The binder covered a mostly helical surface of a DUF6794 domain-containing protein from Candidatus Accumulibacter, where nonpolar and aromatic side chains lay among charged residues and neighboring loops. The binder was an antibody Fv. All structures and effects reported here came from a computational model, not from measurement, and real binding may differ.

Target sequence: MKQKQWPATIDEAVGVVIATLSEEDKATISAMAESELIGLHMGLGAWIRNNLGLWSGNRSLLESTGAPNADDASMVIVEAVWERLREMVPKVH

Starting design: VH: EVQLVQSGAEVKKPGSSVKVSCKASGGTFSRAAYSWVRQAPGQGLEWMGVILPYYRYTDYAQKFQGRVTITADESTSTAYMELSSLRSEDTAVYYCARADLDDEDGEGGYWGQGTLVTVSS VL: NFMLTQPHSVSESPGKTVTISCTRSSGGILQAVVQWYQQRPGSAPTTVIYRDDVRASGVPDRFSGSIDSSSNSASLTISGLKTEDEADYYCQSHESIKSREVFGGGTKLTVL

Predicted complex (target, then binder):
């Protein structure tokens, strides 16, 4: 069914998500304010819930987020992706 | 179990506004996304916007930005869509649709019965 | 910003299999989940498939959804076609990573 080798930690999940994102989407996410990240709930968040097993038995990832449900867990991962992408943006003087 | 009941058909003049209601029963009203989608006669489905009441978040299609306002009233379990500055091309059936949060095995969404809004002079 | 392209119409005989495609014009089909809706004349849409390949409650096994990342598309497959399957079918996804929904143009299925 959808059972497969899923990431077990937030860091692994972030890596999978970033590897999947287009350069345009990475730029969009990294430019967002933290307060705007909820706008990703029904897009990227839904993708994370459906494809990283948060509904389908990936207990390790769910537990690593500390969240009580898949919706909140996916948003923890979205925020971690956002933080990682902002670290990757070169500074310009 | 979740049901969405929309307000009745309306006939409007150009330049006026319409406010369509969508009353939800069943489930937890605020822990859901409510989308508004319209369908002009003989045409396809067109997304207008969404509200996530729990998160106090709204977003609108660029085409309707500035003319549409989507709100929710938890005390009455009702979502609203108001469209202003109506034109004849706004004649359509307006649907609300709901997706529950926190429910893997729930329906992928629920649709209201639709509200026909006719804009004619 | 992106489009979901469906064939305008498809037709097939009762008992046969039809597949309705839904091709994403930009961004990846895998970057957001896909839903499928059925709409009979004069009626509101109803969900047949959500989360790419999950059948909604009450939807027969002969309906299935799939994703093909190599063609950047989703598909709705209806086997054992029945006359009551005659309807318009819409795919839906989200604008790339955001919560903004996009619908395909719709496909009219005729069962001859």
């Amino acid at each position: 069914m959808k059972q497969k080798q899923w990431p077990a930690t937030i860091d692994e999940a972030v890596g999978v998500v970033i590897a999947t994102l287009s350069e345009e989407d990475k730029a969009t996410i990294s430019a967002m304010a933290e307060s705007e990240l909820i706008g990703l709930h029904m897009g990227l968040g839904a993708w994370i819930r459906n494809n990283l097993g948060l509904w389908s038995g990936n207990r390790s990832l769910l537990e690593s987020t500390g969240a009580p449900n898949a919706d909140d867990a996916s948003m923890v991962i979205v925020e971690a992706v956002w933080e990682r992408l902002r670290e990757m943006v070169p500074k310009v003087h | 179990e979740v049901q969405l009941v929309q307000s009745g058909a309306e006939v409007k003049k150009p330049g006026s506004s319409v406010k369509v209601s969508c009353k939800a029963s069943g489930g937890t009203f605020s822990r859901a996304a409510y989308s508004w989608v319209r369908q002009a006669p003989g045409q396809g489905l067109e997304w207008m916007g969404v509200i996530l009441p729990y998160y106090r978040y709204t977003d609108y299609a660029q085409k309707f930005q500035g003319r549409v306002t989507i709100t929710a009233d938890e005390s009455t379990s009702t979502a609203y869509m108001e469209l202003s500055s109506l034109r004849s091309e706004d004649t359509a059936v307006y649907y609300c649709a709901r997706a529950d949060l926190d429910d893997e095995d729930g329906e992928g969404g629920y649709w209201g019965q639709g509200t026909l809004v006719t804009v004619s002079s | 910003n992106f489009m979901l392209t469906q064939p305008h119409s498809v037709s097939e005989s009762p008992g046969k299999t039809v597949t309705i495609s839904c091709t994403r014009s930009s961004g990846g089909i895998l970057q957001a989940v896909v839903q499928w809706y059925q709409q009979r004349p004069g009626s509101a849409p109803t969900t047949v498939i959500y989360r790419d390949d999950v059948r909604a409650s009450g939807v027969p096994d002969r309906f299935s959804g799939s994703i093909d990342s190599s063609s950047n598309s989703a598909s709705l497959t209806i086997s054992g076609l029945k006359t009551e399957d005659e309807a318009d079918y819409y795919c839906q996804s989200h604008e790339s990573i955001k919560s903004r929904e996009v619908f395909g143009g719709g496909t009219k299925l005729t069962v001859l």

Binder residues are marked HC (heavy chain) or LC (light chain), and unmarked residues belong to the target. Numbering is sequential along each chain. At the start, the HC loops met I38, G39, H41, M42, W55 and D71. LC CDR3 lay against D25, T28, I29 and the stretch from G39 to L44, while the other LC loops reached residues including K2, W47 and N50. Each variant was built on and compared with the current lead, initially the starting design.

HC R31N/A99Y with LC I97L was predicted to leave the stability of the complex about the same. LC L97 kept the isoleucine's packing against D25, T28, I29 and L40, while the backbone hydrogen bond with L44 passed to LC S96. HC position 31 stayed at the fringe near D71, and HC Y99 lost the alanine's faint contact with M42. The substitutions were dropped.

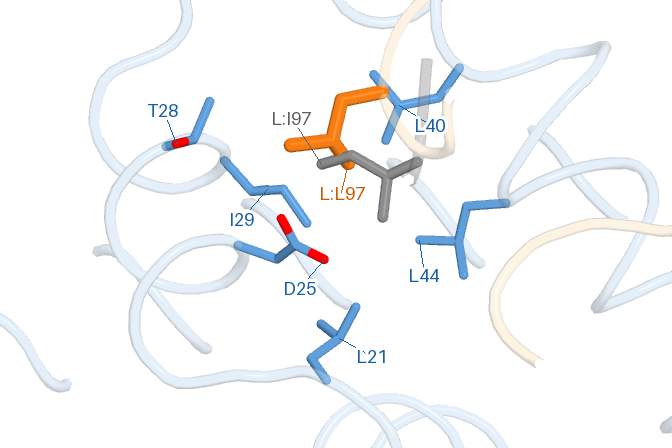
LC I97L among target D25, T28, I29, L40 and L44, with the old side chain gray, the new one orange and target residues blue. Each close-up shows one of several predicted models, with close polar atoms joined by dashes; the text counts only contacts that most of the models share.

HC D102E with LC Q31S/I97T made no appreciable difference to predicted stability and was set aside. HC E102 escaped the aspartate's like-charge approach to D71 but gave up a backbone hydrogen bond there. LC S31 lost the glutamine's bond to the T20 backbone, and the smaller LC T97 retained only T28, I29 and L40. A new salt bridge from HC R31 to D72 may have offset these losses.

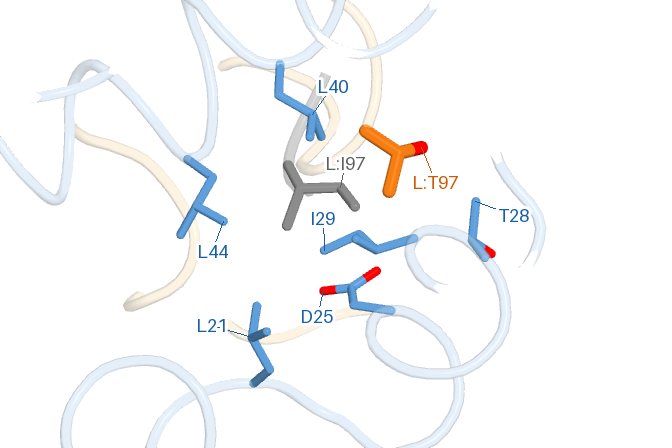
LC I97T beside target D25, T28, I29, L40 and L44.

LC S96V was predicted to stabilize the complex and became the current lead. The serine in CDR3 had only grazed D25, whereas the valine formed a backbone-to-backbone hydrogen bond with L44. Elsewhere, HC R31 paired with D72 and HC Y55 reached H41. Serine had made the same L44 bond in the first variant without net benefit, so the branched side chain may have helped by shaping the loop.

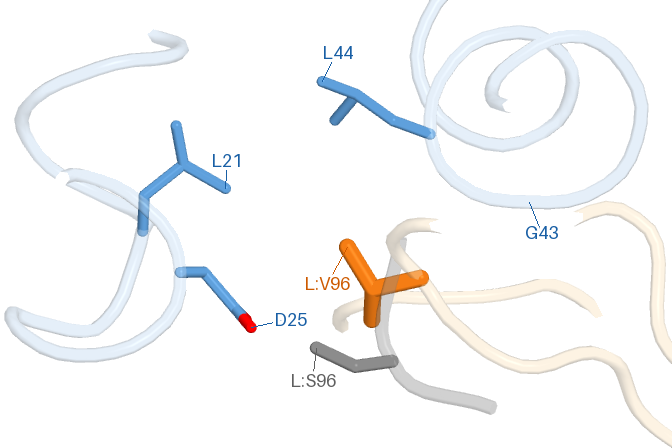
LC S96V near target L21, D25, G43 and L44.

For HC L52Q with LC V33Y, the prediction was a strongly destabilized complex, and the current lead stood. HC L52 had rested on H41, and LC V33 on A46 and N50. The variant could not be placed reliably on the target, so its contacts were unknown. A tyrosine may have been too bulky against that helix, but this variant did not separate the two substitutions.

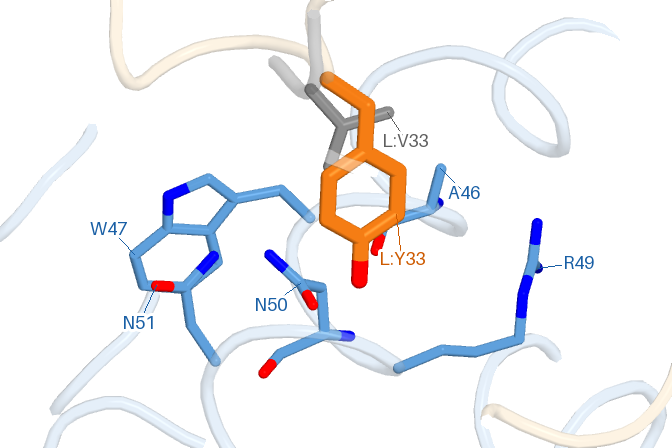
LC V33Y, laid onto the earlier design's pose, with target A46, W47, R49, N50 and N51.

HC L101F with LC H94Y was predicted to stabilize the complex, and both were carried forward. In HC CDR3, the phenylalanine kept the leucine's contact with H41, added packing against D71 and made a backbone hydrogen bond to W55. LC Y94 stayed on M42 but lacked the histidine's hydrogen bond to its backbone. The broader reach of the phenyl ring offered a plausible explanation, although neither change was tested alone.

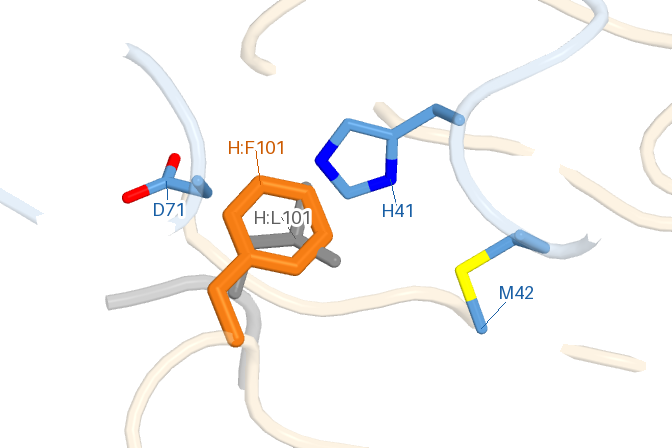
HC L101F with target H41, M42 and D71.

Combining HC A32S with LC Q31S/V54K destabilized the predicted complex, and the variant was discarded. LC S31 exchanged the hydrogen bond to the T20 backbone for glancing contacts. HC position 32 had no persistent contact before or after, and LC K54 came only just within reach of N50. Elsewhere, HC F101 lost its packing on H41, and HC hydrogen bonds to N69 and D71 disappeared, suggesting a partly indirect cost.

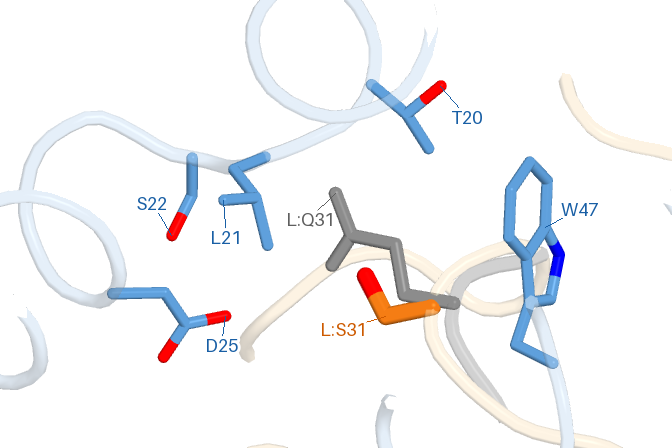
LC Q31S near target T20, L21, S22, D25 and W47.

LC Q31S/S99N was predicted to stabilize the complex and replaced the current lead. LC N99 kept the serine's links to G39 and M42 and added hydrogen bonds to the backbone of I38 and H41, as suits a longer amide that can both donate and accept. LC S31 gave up T20 but this time bonded to D25 and the L44 backbone, which LC V96 released. Because LC Q31S had appeared twice without a gain, the asparagine seemed the likelier contributor.

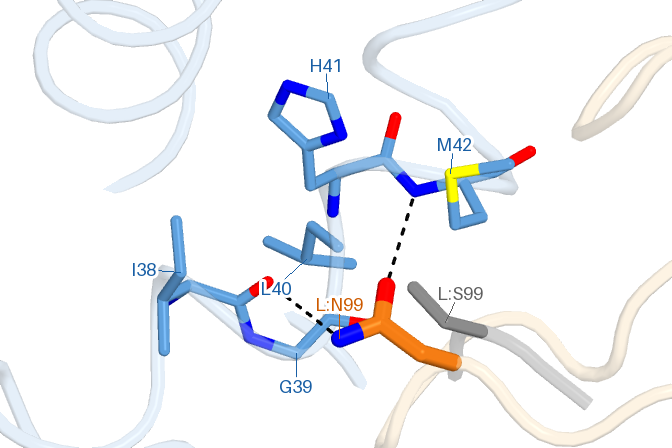
LC S99N along target I38, G39, L40, H41 and M42.

A large destabilization was predicted for LC D53G/Y94G, which was rejected. LC Y94 had lain against M42 and G43, and glycine left no lasting contact there. HC A33 also lost M42, although HC V50 reached it. LC position 53 did not consistently touch the target in either design. Removal of the ring was therefore the more evident cause, though two new glycines may also have loosened the loops.

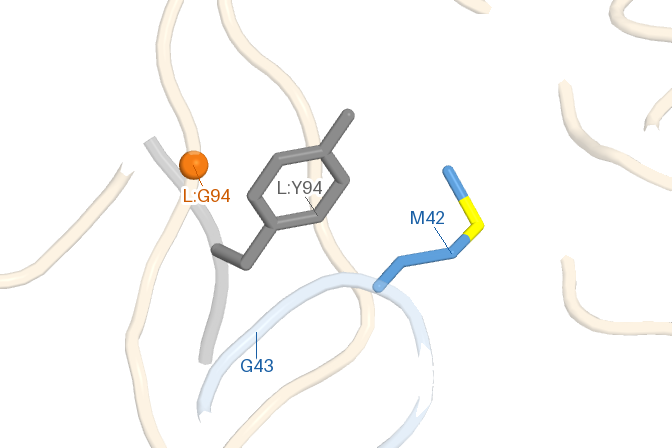
LC Y94G beside target M42 and G43.

LC L30G/N99P was predicted to destabilize the complex severely and was not retained. LC P99 still sat against G39 and M42, but all of the asparagine's hydrogen bonds were gone. Proline has neither a backbone NH nor a polar side chain, which probably made it a poor partner for exposed target backbone. LC G30 lost the leucine's packing on T20 while keeping the backbone bond to W47. New contacts from HC E107 to R49 and W55 did not compensate.

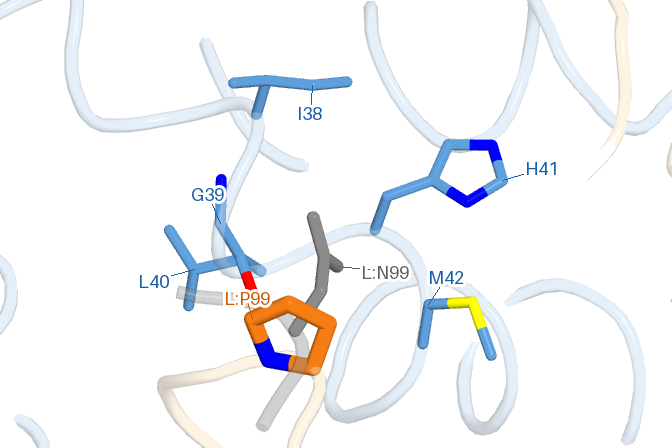
LC N99P along target I38, G39, L40, H41 and M42.

With HC E104V and LC I97T, predicted stability was essentially unchanged, and the current lead remained. HC V104 lost the glutamate's packing against W55. LC T97 touched T28, I29 and L40, where the isoleucine had touched T28 and M32. LC V96 regained its bond to L44 as LC CDR1 lost bonds to E24 and D25, so gains and losses may have balanced.

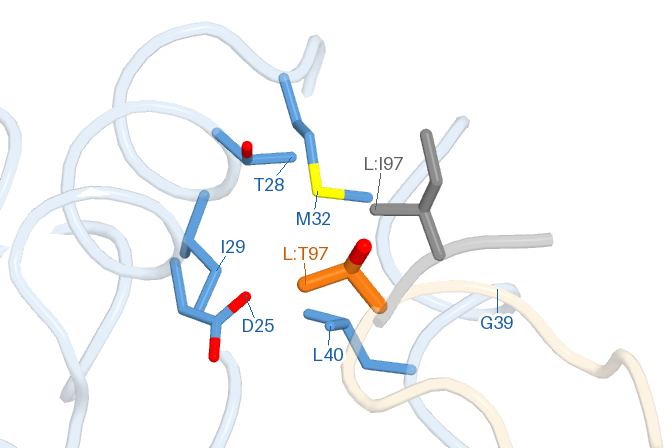
LC I97T among target D25, T28, I29, M32 and L40.

LC Y94H/V96A was predicted neither to stabilize nor to destabilize the complex appreciably and was not adopted. The histidine lost G43 but preserved packing on M42 and restored the hydrogen bond to its backbone, suggesting that either ring could serve. LC A96 only brushed D25 and L40, whereas the valine had packed against D25, T28 and I29. That loss carried no evident net cost in this pairing.

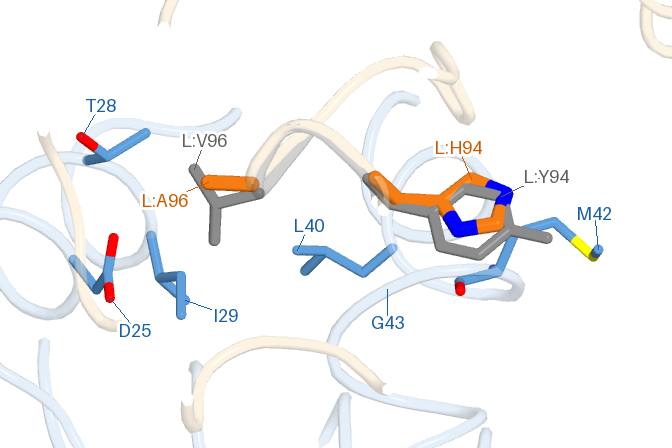
LC Y94H/V96A with target D25, T28, I29, L40, M42 and G43.

HC A99I with LC L30G/I97T was predicted to stabilize the complex and became the current lead. HC I99, like the alanine, hardly reached M42. LC T97 left M32 and settled against D25, T28, I29 and L40, while LC G30 released T20 but held W47. LC CDR1 lost its bonds to E24 and D25, and HC E107 gained a salt bridge with R49, plus a hydrogen bond and packing with W55. Those HC contacts had also accompanied the earlier LC L30G, so removing the leucine may have let the Fv shift. No substitution could be credited alone.

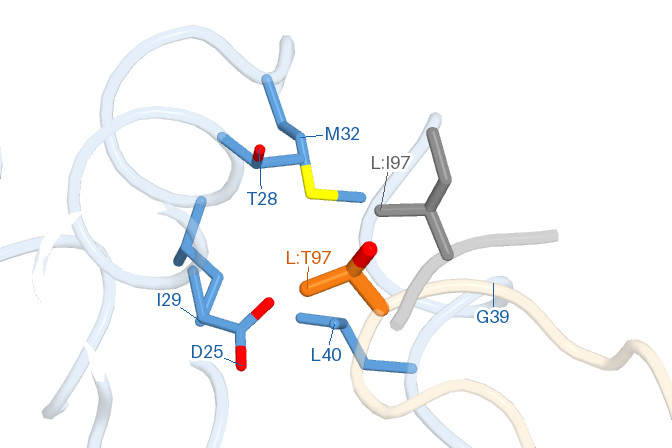
LC I97T with target D25, T28, I29, M32, G39 and L40.

HC E107R with LC G30I was predicted to destabilize the complex, and neither was kept. The arginine lost the glutamate's contacts with R49 and W55, consistent with repulsion between two positive side chains, and HC E104 also left W55. LC I30 kept the W47 bond and restored packing on T20, and the LC CDR1 bonds to E24 and D25 returned. These apparently did not make up for the losses.

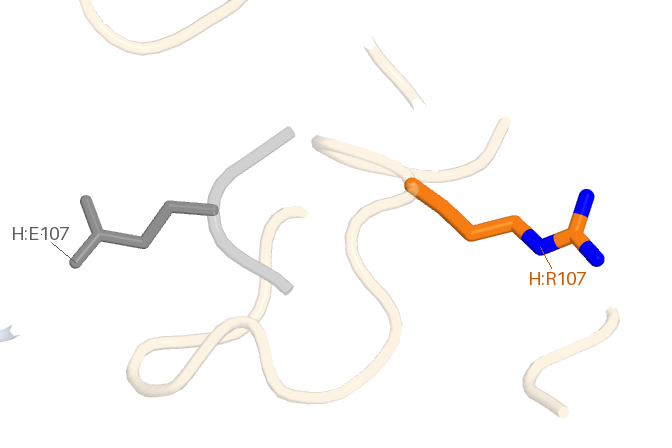
HC E107R, with the old binder laid onto the new pose and no target residue close enough to be drawn.

HC D103E had little predicted effect on the complex and was not carried forward. Both aspartate and glutamate only skimmed W55, so the extra methylene preserved the charge without finding a new partner.

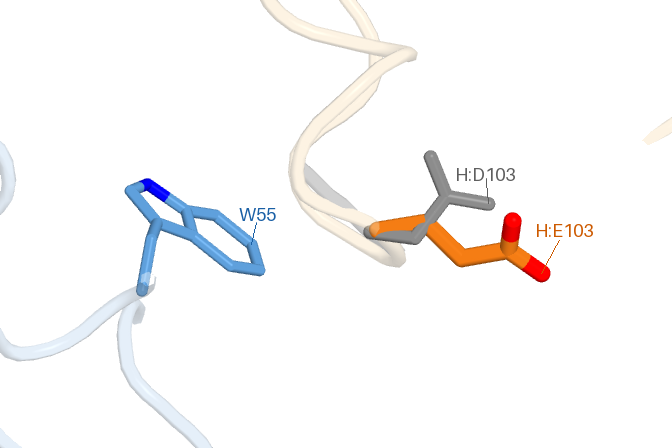
HC D103E beside target W55.

HC L52Q left predicted stability about where it was, and the current lead was retained. The glutamine replaced the leucine's packing against H41 with a hydrogen bond to the same residue, whose ring can support either interaction, and HC F101 gained contact with R49. This tolerance pointed to LC V33Y as the likelier cause of the earlier large destabilization, although the background had since changed.

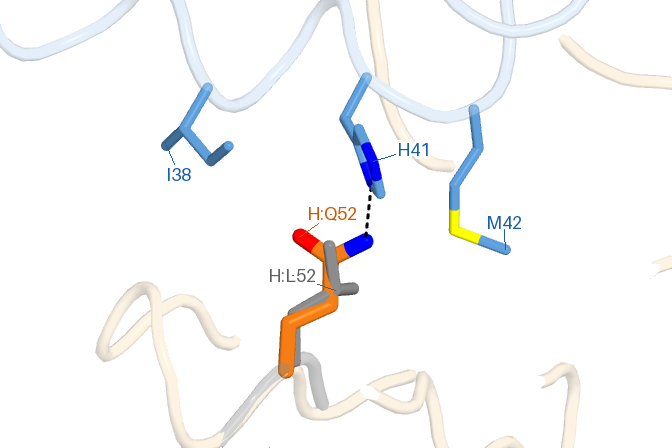
HC L52Q near target I38, H41 and M42.

The best design overall carried HC A99I/L101F and LC L30G/Q31S/H94Y/S96V/I97T/S99N. It had a confidently modelled interface and was predicted to form a far more stable complex than the starting design.

Final design: VH: EVQLVQSGAEVKKPGSSVKVSCKASGGTFSRAAYSWVRQAPGQGLEWMGVILPYYRYTDYAQKFQGRVTITADESTSTAYMELSSLRSEDTAVYYCARIDFDDEDGEGGYWGQGTLVTVSS VL: NFMLTQPHSVSESPGKTVTISCTRSSGGIGSAVVQWYQQRPGSAPTTVIYRDDVRASGVPDRFSGSIDSSSNSASLTISGLKTEDEADYYCQSYEVTKNREVFGGGTKLTVL

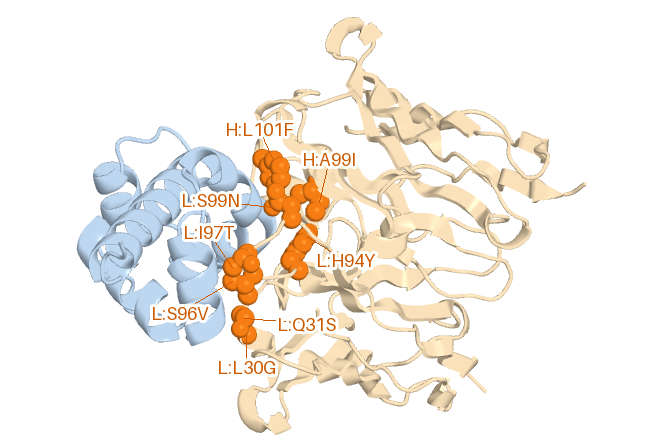
The whole final complex, with the target pale blue, the binder pale orange and side chains that differ from the start shown as orange spheres.

Taken together, the predictions favored a binder centered on the target stretch from I38 to L44. They favored a hydrogen-bonding residue, preferably asparagine, at LC 99 facing the target backbone, a tyrosine or histidine ring at LC 94 on M42, and phenylalanine at HC 101 against H41 and D71. Valine was preferred to serine at LC 96, the only gain traced to a single substitution, although alanine was tolerated in one pairing. Toward R49 and W55, the predictions favored an acidic residue at HC 107, together with glycine at LC 30. LC 97 accepted isoleucine, leucine or threonine, HC 52 accepted leucine or glutamine, and HC 103 accepted either acid. The changes to avoid, each inferred from a variant with more than one substitution, were proline at LC 99, glycine at LC 94, a bulky aromatic at LC 33 and a positive charge at HC 107.